Antibody side chains on a mixed greasy and acidic surface: a tail assembly chaperone as target

The target was a tail assembly chaperone from Caudoviricetes, the tailed bacteriophages, and the binder was an antibody Fv with a heavy and a light chain. The site posed a mixed chemical problem. Its helices presented greasy side chains that a binder could cover, but acidic residues stood beside them, and the nearby loops were rich in glycine, offering backbone more than side chain. A good binder had to bury the first, live with the second and reach the third. Structures and outcomes alike were computed; nothing here was measured in a laboratory.

Target sequence: MKNLVGKRVEKSVDFVGDQVVIRKLSVSEVMEVQKLVAEHGGVKEGDDPSNPMALVRGVIRLGVNGADELTDEDFDTFPIDELNTLVSAVLAFSGIGEEAAKEAEGN

Starting antibody, heavy then light chain: VH: QVQLKESGPGLVAPSQSLSITCTVSGFSLSDHGMNWVRQPPGKGLEWLGMIFSDGTTSYNSALKSRLSISKDNSKSQVFLKMNSLHTDDTARYYCARDYWFAIAYWGQGTTLTVSS VL: DIQMTQSPASLSASVGETVTITCRASGNIIGFLAWYQQKQGKSPQLLVYYARKLLDGVPSRFSGSGSGTQYSLKINSLQPEDFGSYYCQHYFGWSATFGGGTKLEIK

Backbone model:
């Protein structure tokens, strides 16, 4: 089991007419996504302008191969619905938004 | 300003097909995904499906076999087609534009009655 | 597919009271949840997204909360214009599921 530490589960998905490789998030990365949601979805944090793109960029940087090299300006070149779909693909690949009983089927 | 308007037949017989058109303005269909949502009288909201900016589609799995969503970017129109209608399909049908994992811009909706 | 269980189905309250509406998701949705208000004869209107972020122009007496599978919408100091129906919704970039709704009646 120790020889599997750090091994990632991956697949290819469509993005802007091409392919990118997404990864299943680790337990620590899921916790990081939860922090991003809390930081950018909170009403009581209204002193800072909430930026939906910060959440989007954060999830993509965690879950898409090579995305941690992108600048914030690079992300601003992509269509919003493509970014939303990519975020959703990363989260769904990690079992987020799936029924708890259903996750056992995928092995 | 973002505007969406649904237009449909109003009344259709069972076993026939529904065709509803959503005409949009104030944005480009090449830049945004579009959703269809229905509401039976006195009941809650039911998501039917969507069409992405690139033309790919996703449907409510319970209704997928009967639904087809398409669009014409040059006419700023999105189309909903539903086959094999039955009285349970009586509802108000909305088109709506996405926004950051929510559905923020809604048309006024159009009523469909399925009755003999 | 995620299922959303919303409660209560109906609720009566007086102006000035505080009410809470709840939603339970059938799987962990980590704050990807929206709340809508629908007044009779009108289209739904978005109030809250990312579980907690109020849309601009929504009164601060509304607040969203929750994490994991459990979420709430709270209305402090209820006003006459707040009556109507409320819906929670989980939305990924390719699918959405609404809760069953809550009809809020003002005494």

Residues are numbered sequentially along each chain, not by an antibody scheme. In the starting model, heavy W100 covered the target's P52, M53, V56 and I80, while heavy F101 lay on N84 and V87. Heavy S53 hydrogen-bonded to D81 through both its backbone and its side chain, and heavy D54 sat near E82, a like charge. On the light chain, F32, Y50, F92 and W94 supplied aromatic contacts, and the backbones of N28 and K53 bonded to those of G97 and G41. This design was the first incumbent. Each mutant below was built on the incumbent of its moment.

The first mutant carried two light-chain substitutions in CDR-L1, G31W and F32V. G31 had only grazed the target's V37, whereas F32 packed against V37, L55 and L91. The pair was predicted to bind worse, and the incumbent stayed. The model gave no reliable placement for either new side chain. Exchanging the smallest residue for the largest may have crowded the loop, but the pair cannot show which change mattered.

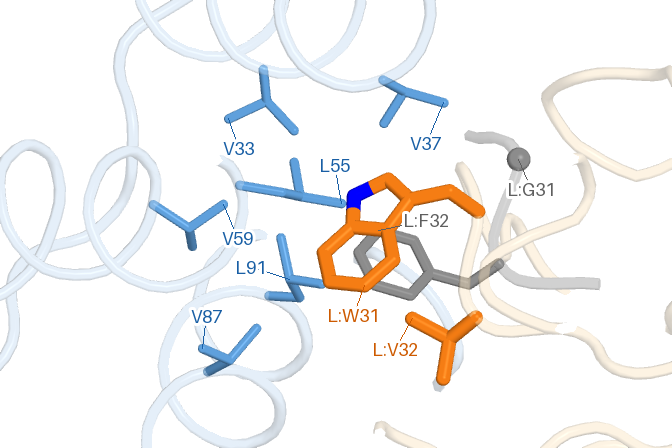
Light G31W and F32V near target V33, V37, L55 and L91, with the old side chains gray, the new ones orange and the target's residues blue. Only one of the repeated predictions is pictured each time, with dashes for its possible hydrogen bonds; the description keeps to bonds found in a majority of the models.

The next mutant tested light F32W alone. The phenylalanine still lay on the target's V37, L55 and L91, so the question was whether a larger aromatic could take its place. The predicted effect was negative, and F32 was kept. No dependable pose emerged for W32; its extra bulk may have been hard to accommodate.

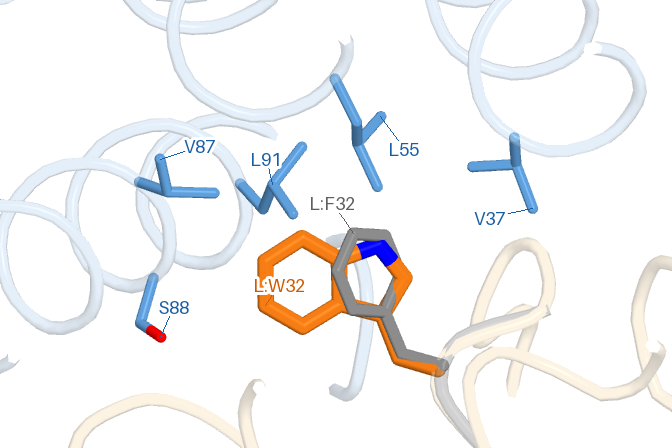
Light F32W, laid onto the earlier design's pose, beside target V37, L55, S88 and L91.

Two light-chain substitutions followed together: R52Y in CDR-L2 and F92L in CDR-L3. R52 packed on the target's G42, and F92 covered S88, L91, A92, I96 and G97. In silico the mutant underperformed the incumbent, which was retained. The new contacts could not be read with confidence. Tyrosine gave up a positive charge and leucine gave up an aromatic ring; either loss might have counted.

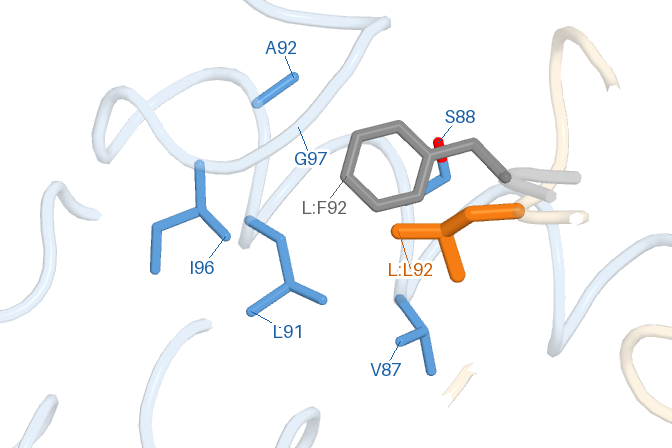
Light F92L facing target S88, L91, A92, I96 and G97.

Heavy F101I was then combined with light N28Y. F101, in CDR-H3, lay on the target's N84 and V87; N28, in CDR-L1, paired backbone to backbone with G97. Predicted affinity decreased, so neither substitution was carried forward. Neither new residue had a trustworthy placement. Tyrosine is much bulkier than asparagine and could have disturbed the loop holding that backbone bond, though the isoleucine may equally have been at fault.

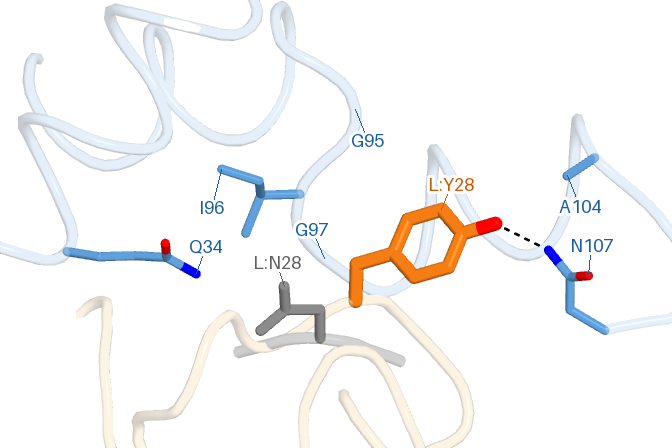
Light N28Y near target Q34, I96 and G97.

The following mutant joined heavy F52P, in CDR-H2, to light I29F, in CDR-L1. Both old residues made only glancing contact: F52 with the target's D81 and T85, I29 with I96 and G97. The result was a predicted loss, and the incumbent stood. The model was unsure where P52 and F29 would sit. Proline stiffens a backbone, which might have mattered beside heavy S53 and its bonds to D81, but this pair cannot isolate it.

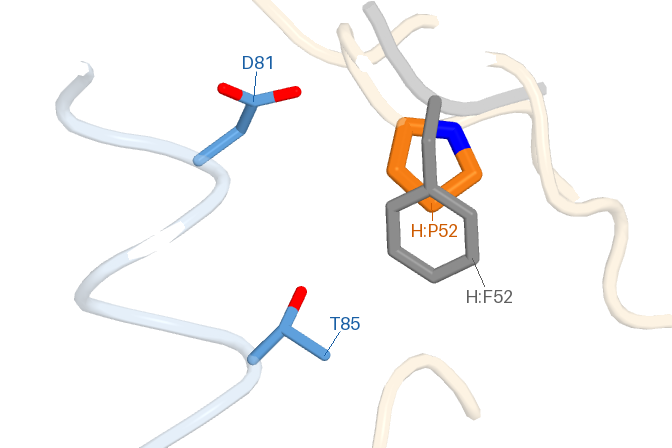
Heavy F52P, laid onto the earlier design's pose, beside target D81 and T85.

Position 52 of the heavy chain came up again, this time alone, as F52R. The old phenylalanine made the same light contact with the target's D81 and T85. This mutant outperformed the incumbent in silico by a large margin and replaced it. R52 touched the same two residues no more firmly than F52 had. Elsewhere, light K53 now packed on P52 and light W94 on A100. The likeliest reason is charge: arginine brought a positive group close to acidic D81.

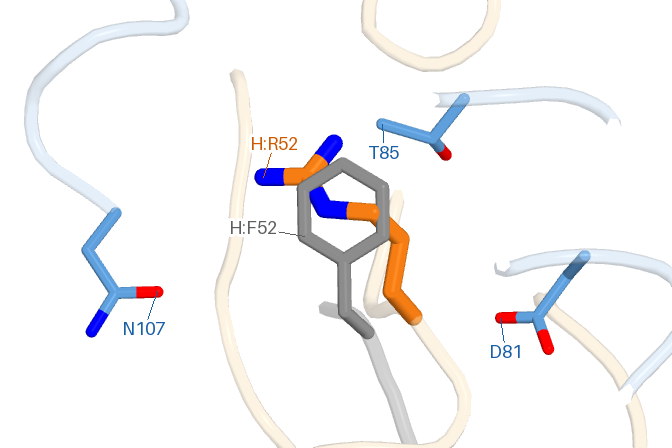
Heavy F52R near target D81 and T85.

On the new incumbent, heavy S53G was paired with light W94T. S53 bonded to the target's D81 through backbone and side chain; W94 spread over T85, S88, A89, A92 and A100. The mutant was predicted to bind worse and was dropped. G53 kept the backbone bond but had no side chain to make the other, T94 held no lasting contact, and light Y50 lost its side-chain bond to the backbone of P52. Less polar and less aromatic contact together plausibly explain the drop.

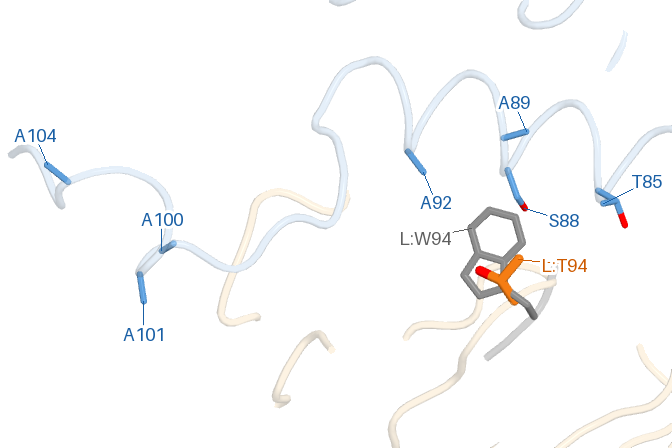
Light W94T near target T85, S88, A89, A92 and A100.

Next came light F32I with light Y50N. In this incumbent F32 packed on the target's L55 and L91, while Y50 packed on P52 and L55 and bonded through its side chain to the backbone of P52. The predicted effect was strongly negative, and the incumbent was unchanged. I32 only brushed L91, and N50 made slight contact with H40, G41 and P52. Light I30 gained packing on L91, but light K53 lost its packing on P52. Asparagine is smaller and has no ring, so lost coverage at position 50 is a reasonable suspect, not a proven one.

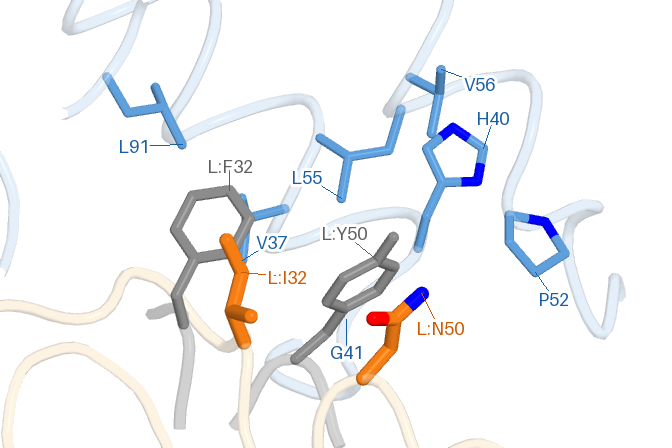
Light Y50N and F32I near target H40, G41, P52, L55 and L91.

Y50 was then replaced by arginine, light Y50R, alongside heavy D98Q. Y50 had the same bond and packing around the target's P52 and L55, and D98 sat close to D81, acid facing acid. Predicted affinity fell far below the incumbent's, which stayed in place. Neither new side chain was placed with confidence. Removing a negative charge near D81 might have been expected to help, so the contacts leave the result partly unexplained; exchanging an aromatic for a charged chain beside greasy residues may have been costly.

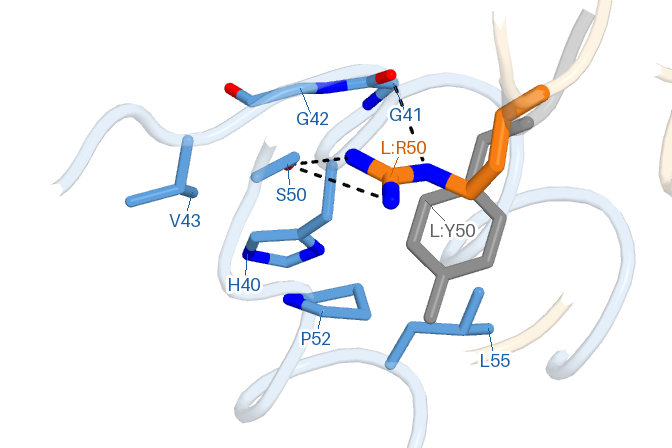
Light Y50R near target H40, G41, P52 and L55.

Heavy W100F and light I30V were tried together. W100 packed on the target's P52, M53, V56 and I80, and I30 on V33, Q34 and I96. The outcome was a predicted gain, and both substitutions were carried forward. F100 covered the same four residues as the tryptophan, while V30 kept Q34 and I96 but not V33. Heavy H32 now packed on I80, and the side chain of light K53 bonded to the backbone of S50. A smaller aromatic evidently sufficed in the model, and the added contacts may account for the improvement.

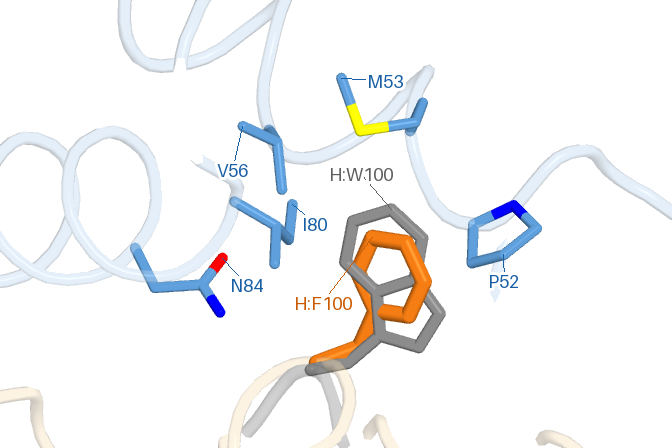
Heavy W100F against target P52, M53, V56 and I80.

The new incumbent was next given heavy R52M and light L54I. R52 lightly touched the target's D81 and T85; L54 lightly touched V43. This mutant underperformed in silico, and R52 and L54 remained. M52 actually packed on T85 and I54 on K44, but light K53 lost its bond to the backbone of S50. Methionine has no charge to set against D81, which may have outweighed the extra packing.

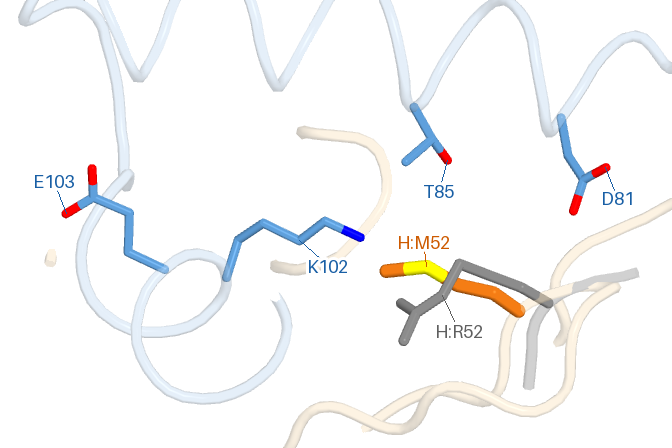
Heavy R52M near target D81 and T85.

Light F32L and F92I then went in together. F32 packed on the target's V37, L55 and L91, and F92 on S88, L91, I96 and G97. The mutant was predicted to bind better and became the incumbent. Yet its contacts thinned: L32 only skimmed L55 and L91, I92 only S88, light I2 lost its backbone bond to E98, and light V30 lost its packing on Q34. Those contacts do not explain the gain. One possible contribution is that light D1 no longer sat near E98, a like charge.

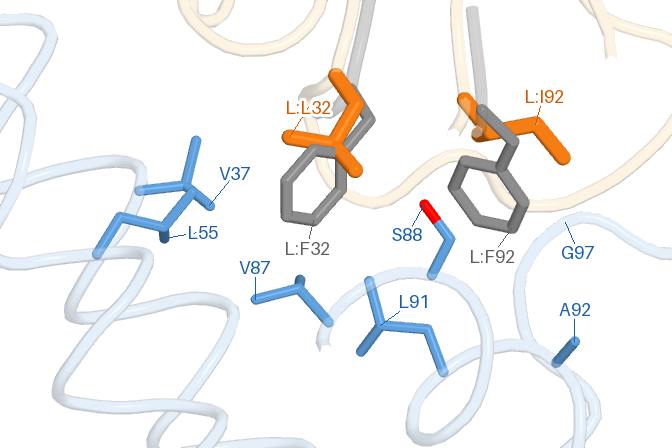
Light F92I and F32L near target V37, L55, S88, L91 and G97.

Heavy F101W was introduced with heavy S58N. F101 rested on the target's N84 and V87, while S58 had no steady contact. Predicted binding was far worse, and the incumbent held. W101 kept N84 and V87, added V56 and hydrogen-bonded to S88; N58 still touched nothing steadily. However, light Y50 lost its bond to the backbone of P52, light K53 its bond to S50, and light G93 its backbone bond to S88. The larger ring system may have gained its contacts at the light chain's expense.

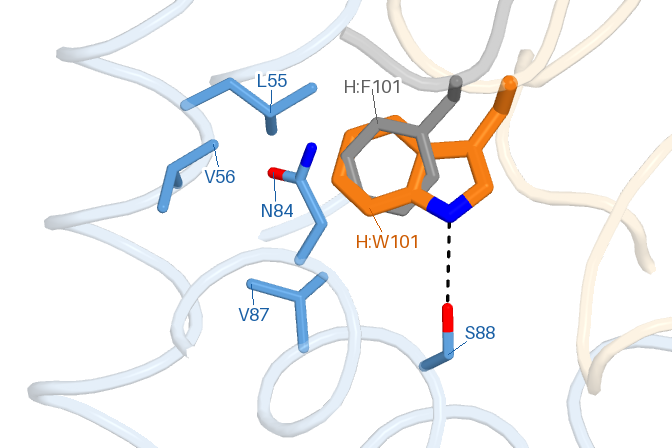
Heavy F101W, from the mutant with S58N, near target V56, N84, V87 and S88.

F101W was also combined with heavy M34V. M34 had no steady target contact, and F101 again sat on the target's N84 and V87. The predicted loss was large, and neither change was kept. W101 made the same added contacts with V56 and S88, V34 made none, and heavy D98 moved out of its close approach to D81. The light-chain bonds were not lost this time, so their loss cannot be the whole story; the contacts left this result unexplained.

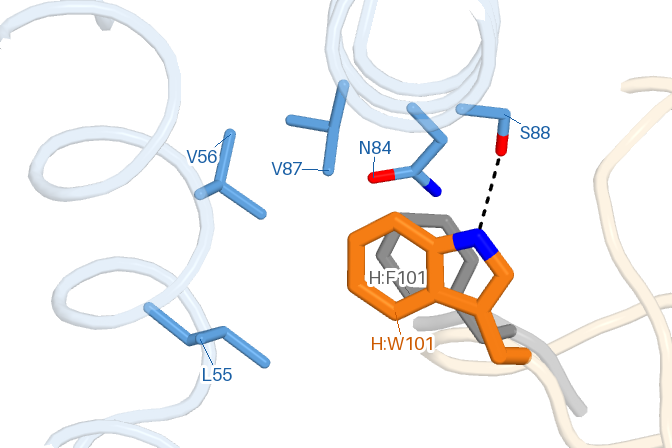
Heavy F101W, from the mutant with M34V, near target V56, N84, V87 and S88.

Another mutant set F101W beside heavy S30T. S30 lightly touched the target's P79, and F101 held N84 and V87 as before. It too ranked far below the incumbent in predicted binding and was set aside. T30 touched P79 as lightly as S30 had, and W101 repeated its contacts with V56 and S88. Heavy D31 and G33 even gained backbone bonds to D81, and heavy S53 packed on it. More contacts did not mean better predicted binding; a strain from tryptophan's bulk is possible, but the contacts do not show it.

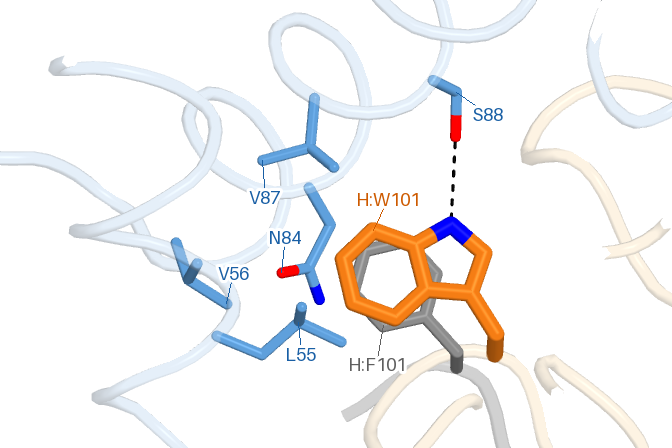
Heavy F101W, from the mutant with S30T, near target V56, N84, V87 and S88.

The best design overall was therefore the incumbent carrying heavy F52R and W100F with light I30V, F32L and F92I. It was predicted to bind far better than the starting antibody.

Final antibody, heavy then light chain: VH: QVQLKESGPGLVAPSQSLSITCTVSGFSLSDHGMNWVRQPPGKGLEWLGMIRSDGTTSYNSALKSRLSISKDNSKSQVFLKMNSLHTDDTARYYCARDYFFAIAYWGQGTTLTVSS VL: DIQMTQSPASLSASVGETVTITCRASGNIVGLLAWYQQKQGKSPQLLVYYARKLLDGVPSRFSGSGSGTQYSLKINSLQPEDFGSYYCQHYIGWSATFGGGTKLEIK

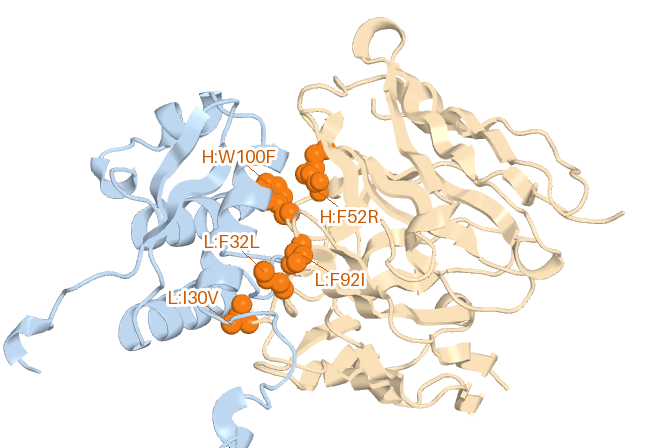
The whole final complex, with the target pale blue, the binder pale orange and the side chains that differ from the start shown as orange spheres.

What, then, does this target want from a binder? Near its acidic D81, the predictions favor a positive side chain at heavy 52: arginine gave a large gain on its own, and methionine fared worse in a pair. Beside it, they favor keeping heavy S53, a small polar residue that bonds to D81, though glycine was tested only together with W94T.

Over the greasy patch of P52, M53, V56 and I80, they favor an aromatic at heavy 100; phenylalanine covered it as fully as tryptophan, within a winning pair. At heavy 101, facing N84 and V87, they favor phenylalanine. Tryptophan fell far behind with each of three partners despite its extra contacts, and isoleucine also lost, in a pair.

On the light chain, the predictions favor tyrosine at 50, which joins packing on P52 and L55 to a bond with the backbone of P52; asparagine and arginine both did far worse, each in a pair. They also favor a broad aromatic at 94, over S88, A89 and A92, with threonine tested only alongside S53G. Light 32 and 92 are subtler. Leucine and isoleucine there improved the design together, but tryptophan at 32 lost alone, and other aliphatic choices at either position lost in company. Hydrophobic character alone is not a sufficient guide.

The things to avoid are added bulk at heavy 101, the loss of tyrosine at light 50, and the loss of positive charge at heavy 52. New acidic groups near D81, E82 or E98 also look unwise on charge grounds, although replacing heavy D98 brought no gain in the one pair that tried it. Finally, a longer list of contacts should not be mistaken for a better predicted binder.